Q: What surface of the target does this nanobody cover?

A: The target is a plasmid stabilization system protein from an unclassified Pelotomaculum. The binder covers its N-terminal segment, an adjoining strand and nearby helices, where acidic and hydrophobic side chains mix. All structures and outcomes here are computed predictions about the interface, not measurements.

Q: Here is the target: MGQKKYEVIISDAALNMLDSHIDFLARVNVNAARRTMDEILDNIESLQFNPERFPSYENRFLTDSHYRKMLSAKRYFIIYEISGNNVFVDYIVDCRQDYDWLIIS

And the starting binder: QVQLVESGGGSVQAGGSLRLSCAASGQISDVKSYGWFRQAPGKEREGVAALALATGSTYYADSVKGRFTVSLDNAKNTVYLQMNSLKPEDTALYYCAAALYRRVGGSLVIGYDYWGQGTQVTVSA

This is the structural model for those sequences.
Amino acid sequence: MGQKKYEVIISDAALNMLDSHIDFLARVNVNAARRTMDEILDNIESLQFNPERFPSYENRFLTDSHYRKMLSAKRYFIIYEISGNNVFVDYIVDCRQDYDWLIIS
Amino acid sequence: QVQLVESGGGSVQAGGSLRLSCAASGQISDVKSYGWFRQAPGKEREGVAALALATGSTYYADSVKGRFTVSLDNAKNTVYLQMNSLKPEDTALYYCAAALYRRVGGSLVIGYDYWGQGTQVTVSA
């Protein structure tokens, strides 16, 4: 079976989360922030191919979630779901936070 | 707008090699990824390989991993697909495609919106 192509949609909420993470890093090291942003965006873009390769995300507050999570840049989870030929990236969270609570808010 | 022109297709015996070229022109500064796709007669078009421009990361379909290599020559704005150890199953029309972000409301969408005409690869047993 060849690889089905997908469109990837990065929600406004996910973009705002990315901006916040990158702004924080840039206050310390602008070059590291740029490299981190590039890596996160490239990883998200890779979901155009074989997005089912990453595991289901289990949230202790959500009982019937269809989310998946992908680790990016060693520190961030990209939380997304697949629907038809679309991949919806809804959250970009720091893996050291209680993101289960953030996602249901 | 992005224009893509493929070349380098042809006929080769199994075990042989070919290199496909895709010349990109137009508003290519906005391109985030180039991809190679293929379609065999009576089959759906499938992704073969992709190159992410920001980091240089590459992605390959399982059926071609280890045999095909995607690369970019920035000076010539040309994307290559080096195809080694070719099999009859690799016979297909090969397309180059470019992916860009577009804004839809507050969201960003990326998908392969620009396509070349295709170049035929035929691998005989």

How do I read the trials?

A: Numbering runs sequentially along each chain, not by an antibody scheme. Every substitution is in the binder, and each trial is compared with the template, the best design so far.

Q: What would you expect from A99→L and G111→S in CDR3?

A: Stronger binding, probably. A99 only grazes target Q48, whereas leucine reaches far enough to pack against target E45. Serine gives position 111 a side chain that rests on target E7. The added packing may outweigh the loss of binder R102's salt bridge to E7. Both substitutions enter the template.

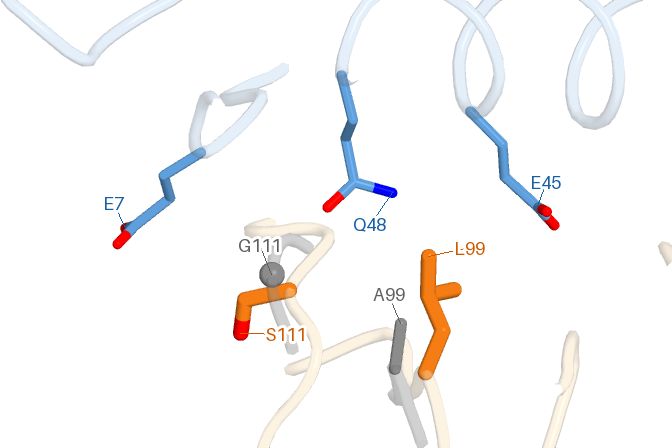
G111→S and A99→L beside target E7, E45 and Q48, with old side chains gray, new ones orange and target residues blue. In every panel, a dashed line is a polar contact in that particular model; the discussion ignores those that don't recur across predictions.

Q: Do A54→N in CDR2 and S107→Y and L108→M in CDR3 weaken binding?

A: Yes, in the prediction. N54 still touches target D38, M108 retains leucine's contacts with target I10 and L15, and Y107 adds packing on target I9 and S11. These contacts don't explain the decline.

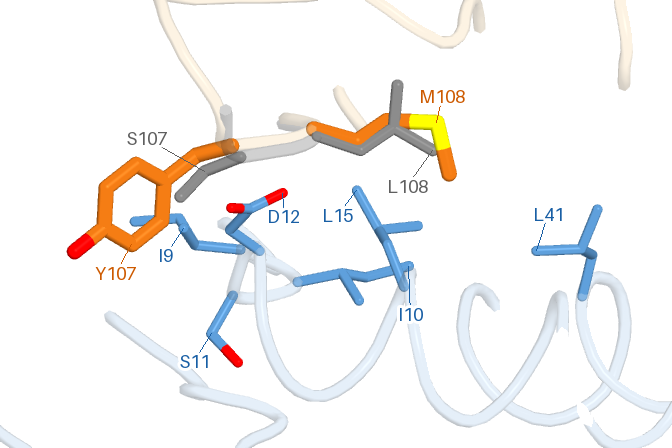
L108→M and S107→Y near target I9, I10, S11 and L15.

Q: In a word or two, what is predicted for S33→G in CDR1, A54→M and CDR3's I110→F?

A: Steep decline. Position 33 stays marginal, and M54 adds contact with target D42. F110 keeps the backbone hydrogen bond to target V8 but trades packing there for target L41 and I44, while binder Y101 loses its hold on target E45. The ring may be too bulky, though it isn't tested alone.

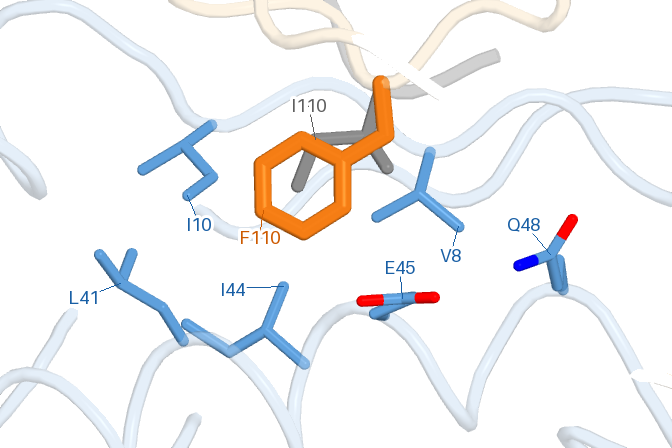
I110→F among target V8, I10, L41, I44 and E45.

Q: What would you expect from Y101→K, V109→M and I110→N in CDR3?

A: Much weaker binding, likely, and no reliable complex emerges. In the template, Y101 hydrogen-bonds to target E45, V109 leans on target E7, and I110 lies against target V8 and I10. Polar asparagine probably suits that hydrophobic patch poorly.

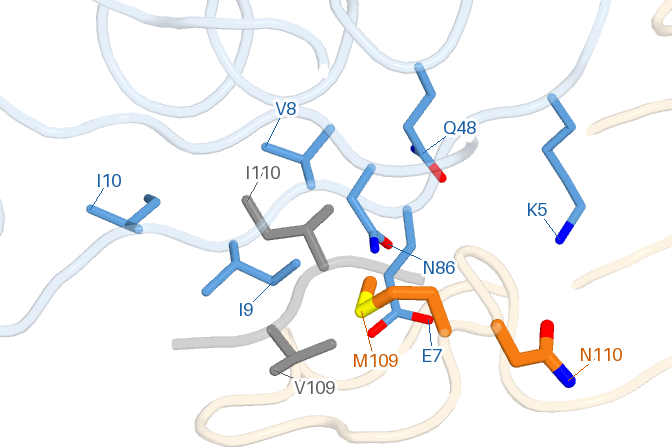
I110→N and V109→M overlaid on the template's pose, near target E7, V8 and I10.

Q: Do S33→R, Y101→L and S107→Y weaken binding?

A: Yes, sharply by prediction, with the binder's placement uncertain. Both serines are peripheral, whereas Y101 packs on target L41 and E45. Leucine cannot supply tyrosine's hydrogen bond, which may contribute.

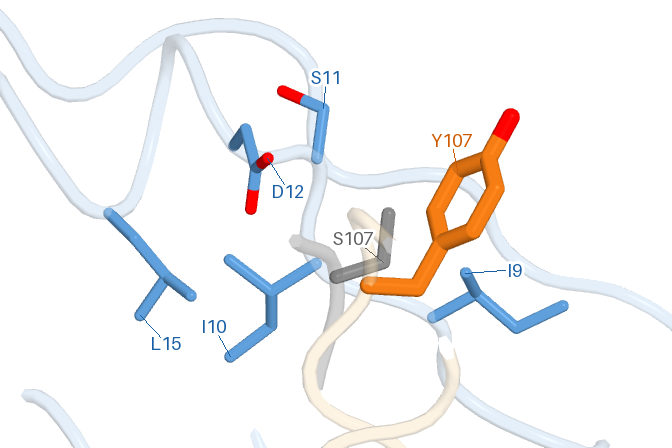
S107→Y beside target residues I9 through D12, and L15.

Q: Briefly, what is the computed consequence of CDR2's T55→A with S107→I and I110→T?

A: Major decline, with no dependable model of the complex. Alanine lacks the hydroxyl that T55 can offer target D42, and threonine gives target V8 and I10 less hydrocarbon than I110 does. Either could matter.

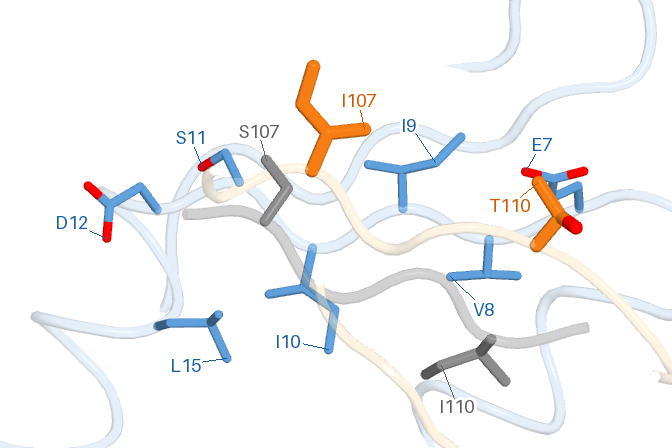
I110→T and S107→I superimposed on the template's pose, along target E7 through D12.

Q: What would you expect from CDR2's Y59→S with Y101→H?

A: Far weaker predicted binding, and no trustworthy docking. Y59 hydrogen-bonds to target D42 and packs on target S46, while Y101 bonds to target E45. The shorter replacements may not reach those acids.

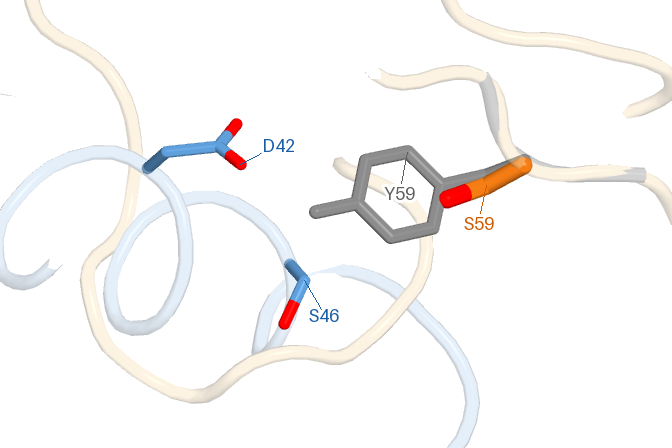
Y59→S placed on the template's pose, near target D42 and S46.

Q: Do Y59→I and CDR3's S111→V and Y112→H weaken binding?

A: Yes, greatly in the model, leaving the orientation unresolved. Isoleucine cannot replace Y59's hydrogen bond, valine removes a hydroxyl beside target E7, and histidine offers less surface than Y112 lays against target K5, Q48 and F49. Their effects can't be separated.

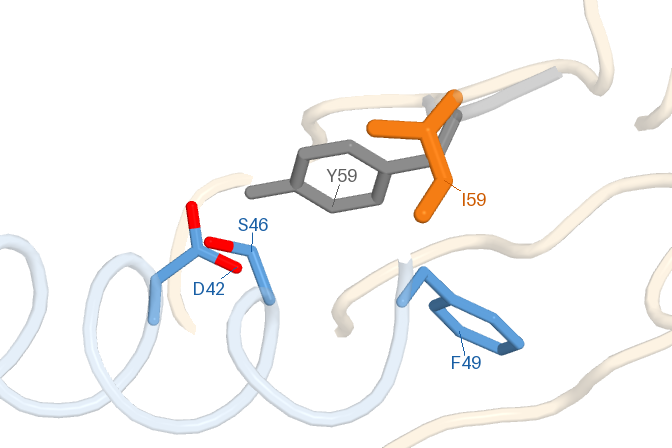
Y59→I overlaid on the template's pose, beside target D42, S46 and F49.

Q: What is predicted for A52→P and T55→N in CDR2?

A: Decline. N55 keeps a hydrogen bond to target D42 but loses threonine's packing on target D38 and D42, and P52 only brushes D42, where alanine packs. The hydrogen bond alone seems insufficient.

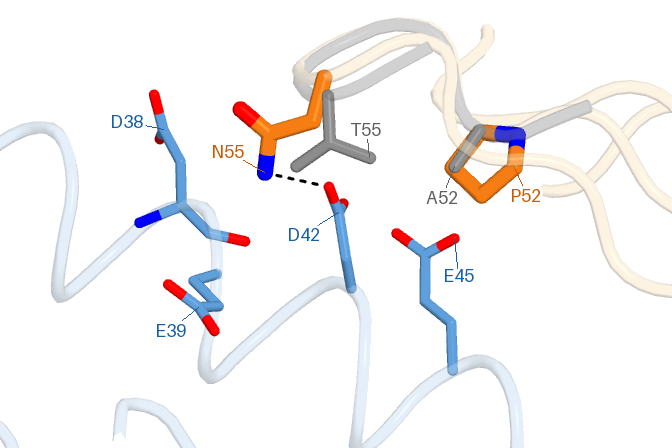
T55→N and A52→P near target D38, D42 and E45.

Q: What would you expect from Y34→F in CDR1, A52→G and D113→N in CDR3?

A: Probably tighter binding. Positions 34 and 113 make no lasting target contact before or after, and glycine gives up packing on target D42, so contacts don't account for the gain. Removing a negative charge might help against this acidic surface. All three join the template.

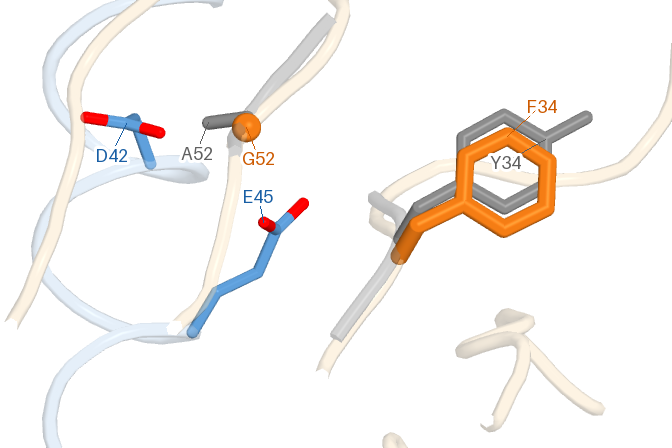
A52→G and Y34→F, shown with target D42 and E45.

Q: Do CDR2's A54→V and S57→P, with Y101→I, weaken binding?

A: Yes, the predicted drop is large. V54 still meets target D38, but proline loses S57's hydrogen bond to target D42, and I101 scarcely reaches target E45. Both acids lose a hydroxyl partner, a plausible cause.

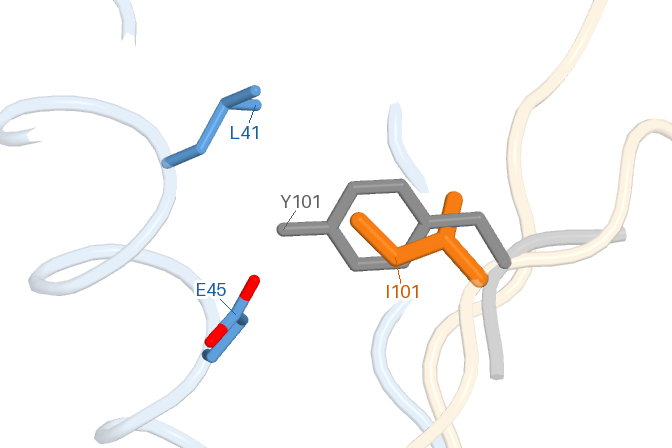
Y101→I beside target L41 and E45.

Q: What is predicted for CDR1's S29→D with CDR3's L100→I and R103→F?

A: Improvement. Positions 29 and 100 form no stable target contact, and F103, like arginine, only skims target L15. Binder I110 gains packing on target Q48 while binder L99 loses it on target E45, so the cause is unclear. The template takes all three.

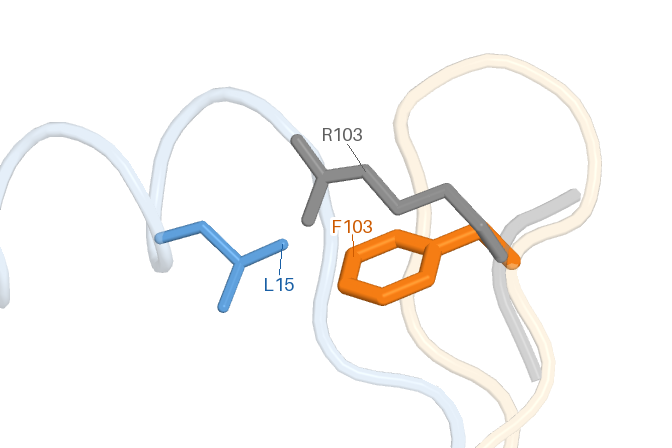
R103→F near target L15.

Q: What would you expect from V109→E, I110→H and S111→N?

A: Much weaker binding, probably, with no credible arrangement of the chains. This stretch runs along the target's strand. Glutamate could repel target E7, which V109 and S111 touch, and histidine brings polarity to I110's hydrophobic seat.

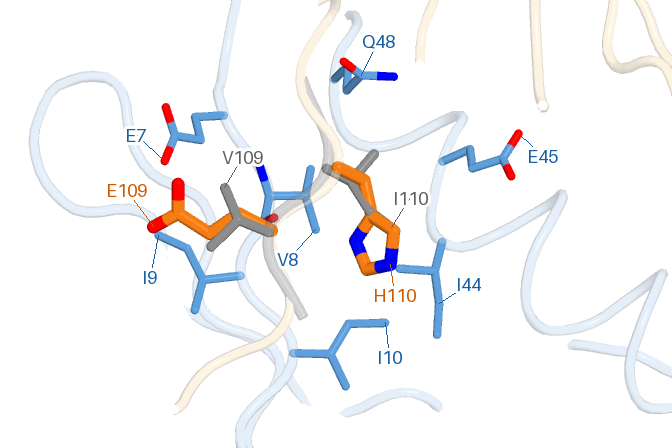
I110→H and V109→E superimposed on the template's pose, near target E7, V8 and I10.

Q: Do Y101→S, R102→W and G106→T in CDR3 weaken binding?

A: Yes, severely, according to the prediction. S101 loses both the packing and the hydrogen bond with target E45, and position 102 remains barely in reach of target E7. T106 adds packing on target D12, apparently too little to compensate.

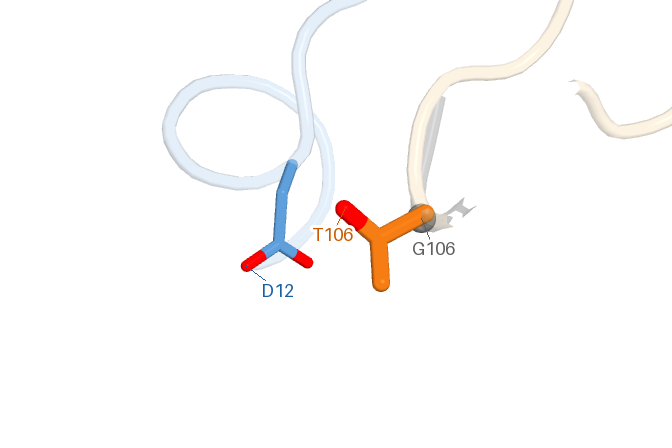
G106→T beside target D12.

Q: What is the modelled effect of CDR2's A50→G with F103→Y and S107→N?

A: Decline. N107 gains packing on target I9 and S11 and a hydrogen bond to the backbone of target D12, while position 103 stays peripheral. Glycine removes the methyl resting on target F49, which may cost more than those additions return.

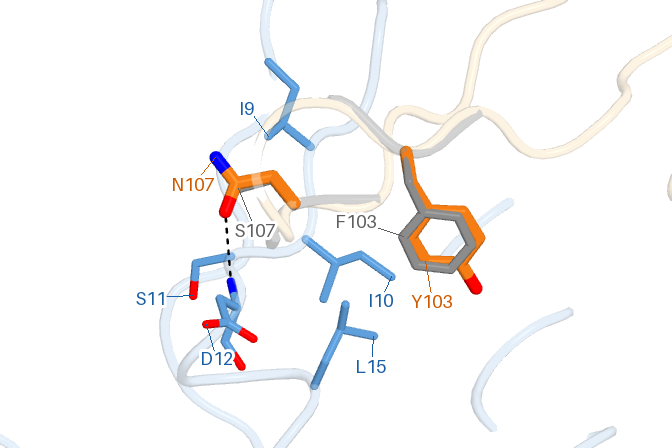
S107→N and F103→Y near target I9, S11, D12 and L15.

Q: What would you expect from Y101→V and L108→F?

A: Far weaker binding, likely, and the placement is unreliable. Valine cannot reproduce Y101's bond to target E45, and phenylalanine may crowd the space L108 fills against target I10 and L15.

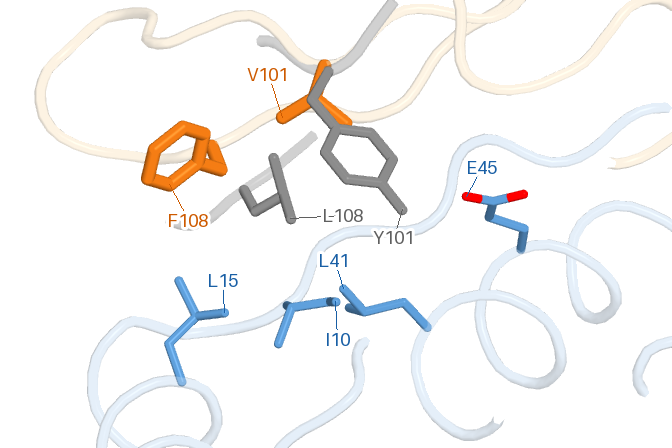
L108→F and Y101→V overlaid on the template's pose, with target I10, L15, L41 and E45.

Q: Do CDR1's K32→Y, with L99→Q and Y112→D, weaken binding?

A: Yes, the computed loss is large, with no convincing complex. K32 and L99 only graze target E45, but Y112 packs on target Q48 and F49. Replacing that ring with a short acid is the likeliest cause, though it isn't isolated.

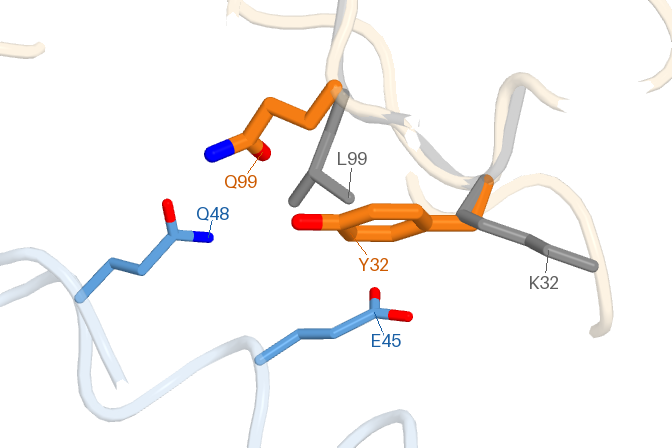
K32→Y and L99→Q placed on the template's pose, near target E45 and Q48.

Q: Which design comes out best?

A: The template carrying S29→D, Y34→F, A52→G, A99→L, L100→I, R103→F, G111→S and D113→N. Its interface is confidently modelled, and it is predicted to bind far better than the start.

Its sequence is: QVQLVESGGGSVQAGGSLRLSCAASGQIDDVKSFGWFRQAPGKEREGVAALGLATGSTYYADSVKGRFTVSLDNAKNTVYLQMNSLKPEDTALYYCAALIYRFVGGSLVISYNYWGQGTQVTVSA

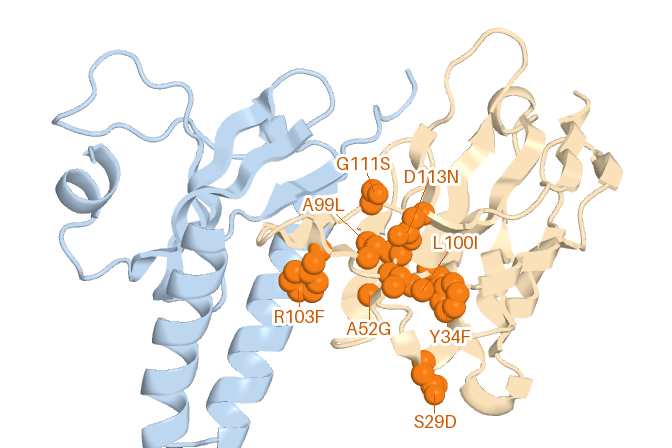
The final complex, with the target pale blue, the binder pale orange and side chains that differ from the start as orange spheres.

Q: What does this target want from a binder?

A: The predictions favor a CDR3 that pairs backbone to backbone with the target's strand, binder L108 with target I10 and binder I110 with target V8, while both aliphatic side chains cover hydrophobic surface. Small, uncharged binder V109 and S111 sit against target E7.

They also favor hydroxyls facing the acidic helix: binder Y101 for target E45, and binder T55 and S57 for target D42. Target F49 is covered by binder A50 and the aromatic F37, Y59 and Y112, while framework E46 and W115 hold the target's N-terminal segment.

Avoid replacing binder Y101 or Y112, or putting polar or aromatic residues at 110. Every such variant is predicted to fare far worse, though always alongside other substitutions. Extra contacts at binder 106 or 107 bring no net gain in the combinations tried, and the favored changes mostly lie at the interface's edge or beyond it, leaving this core intact.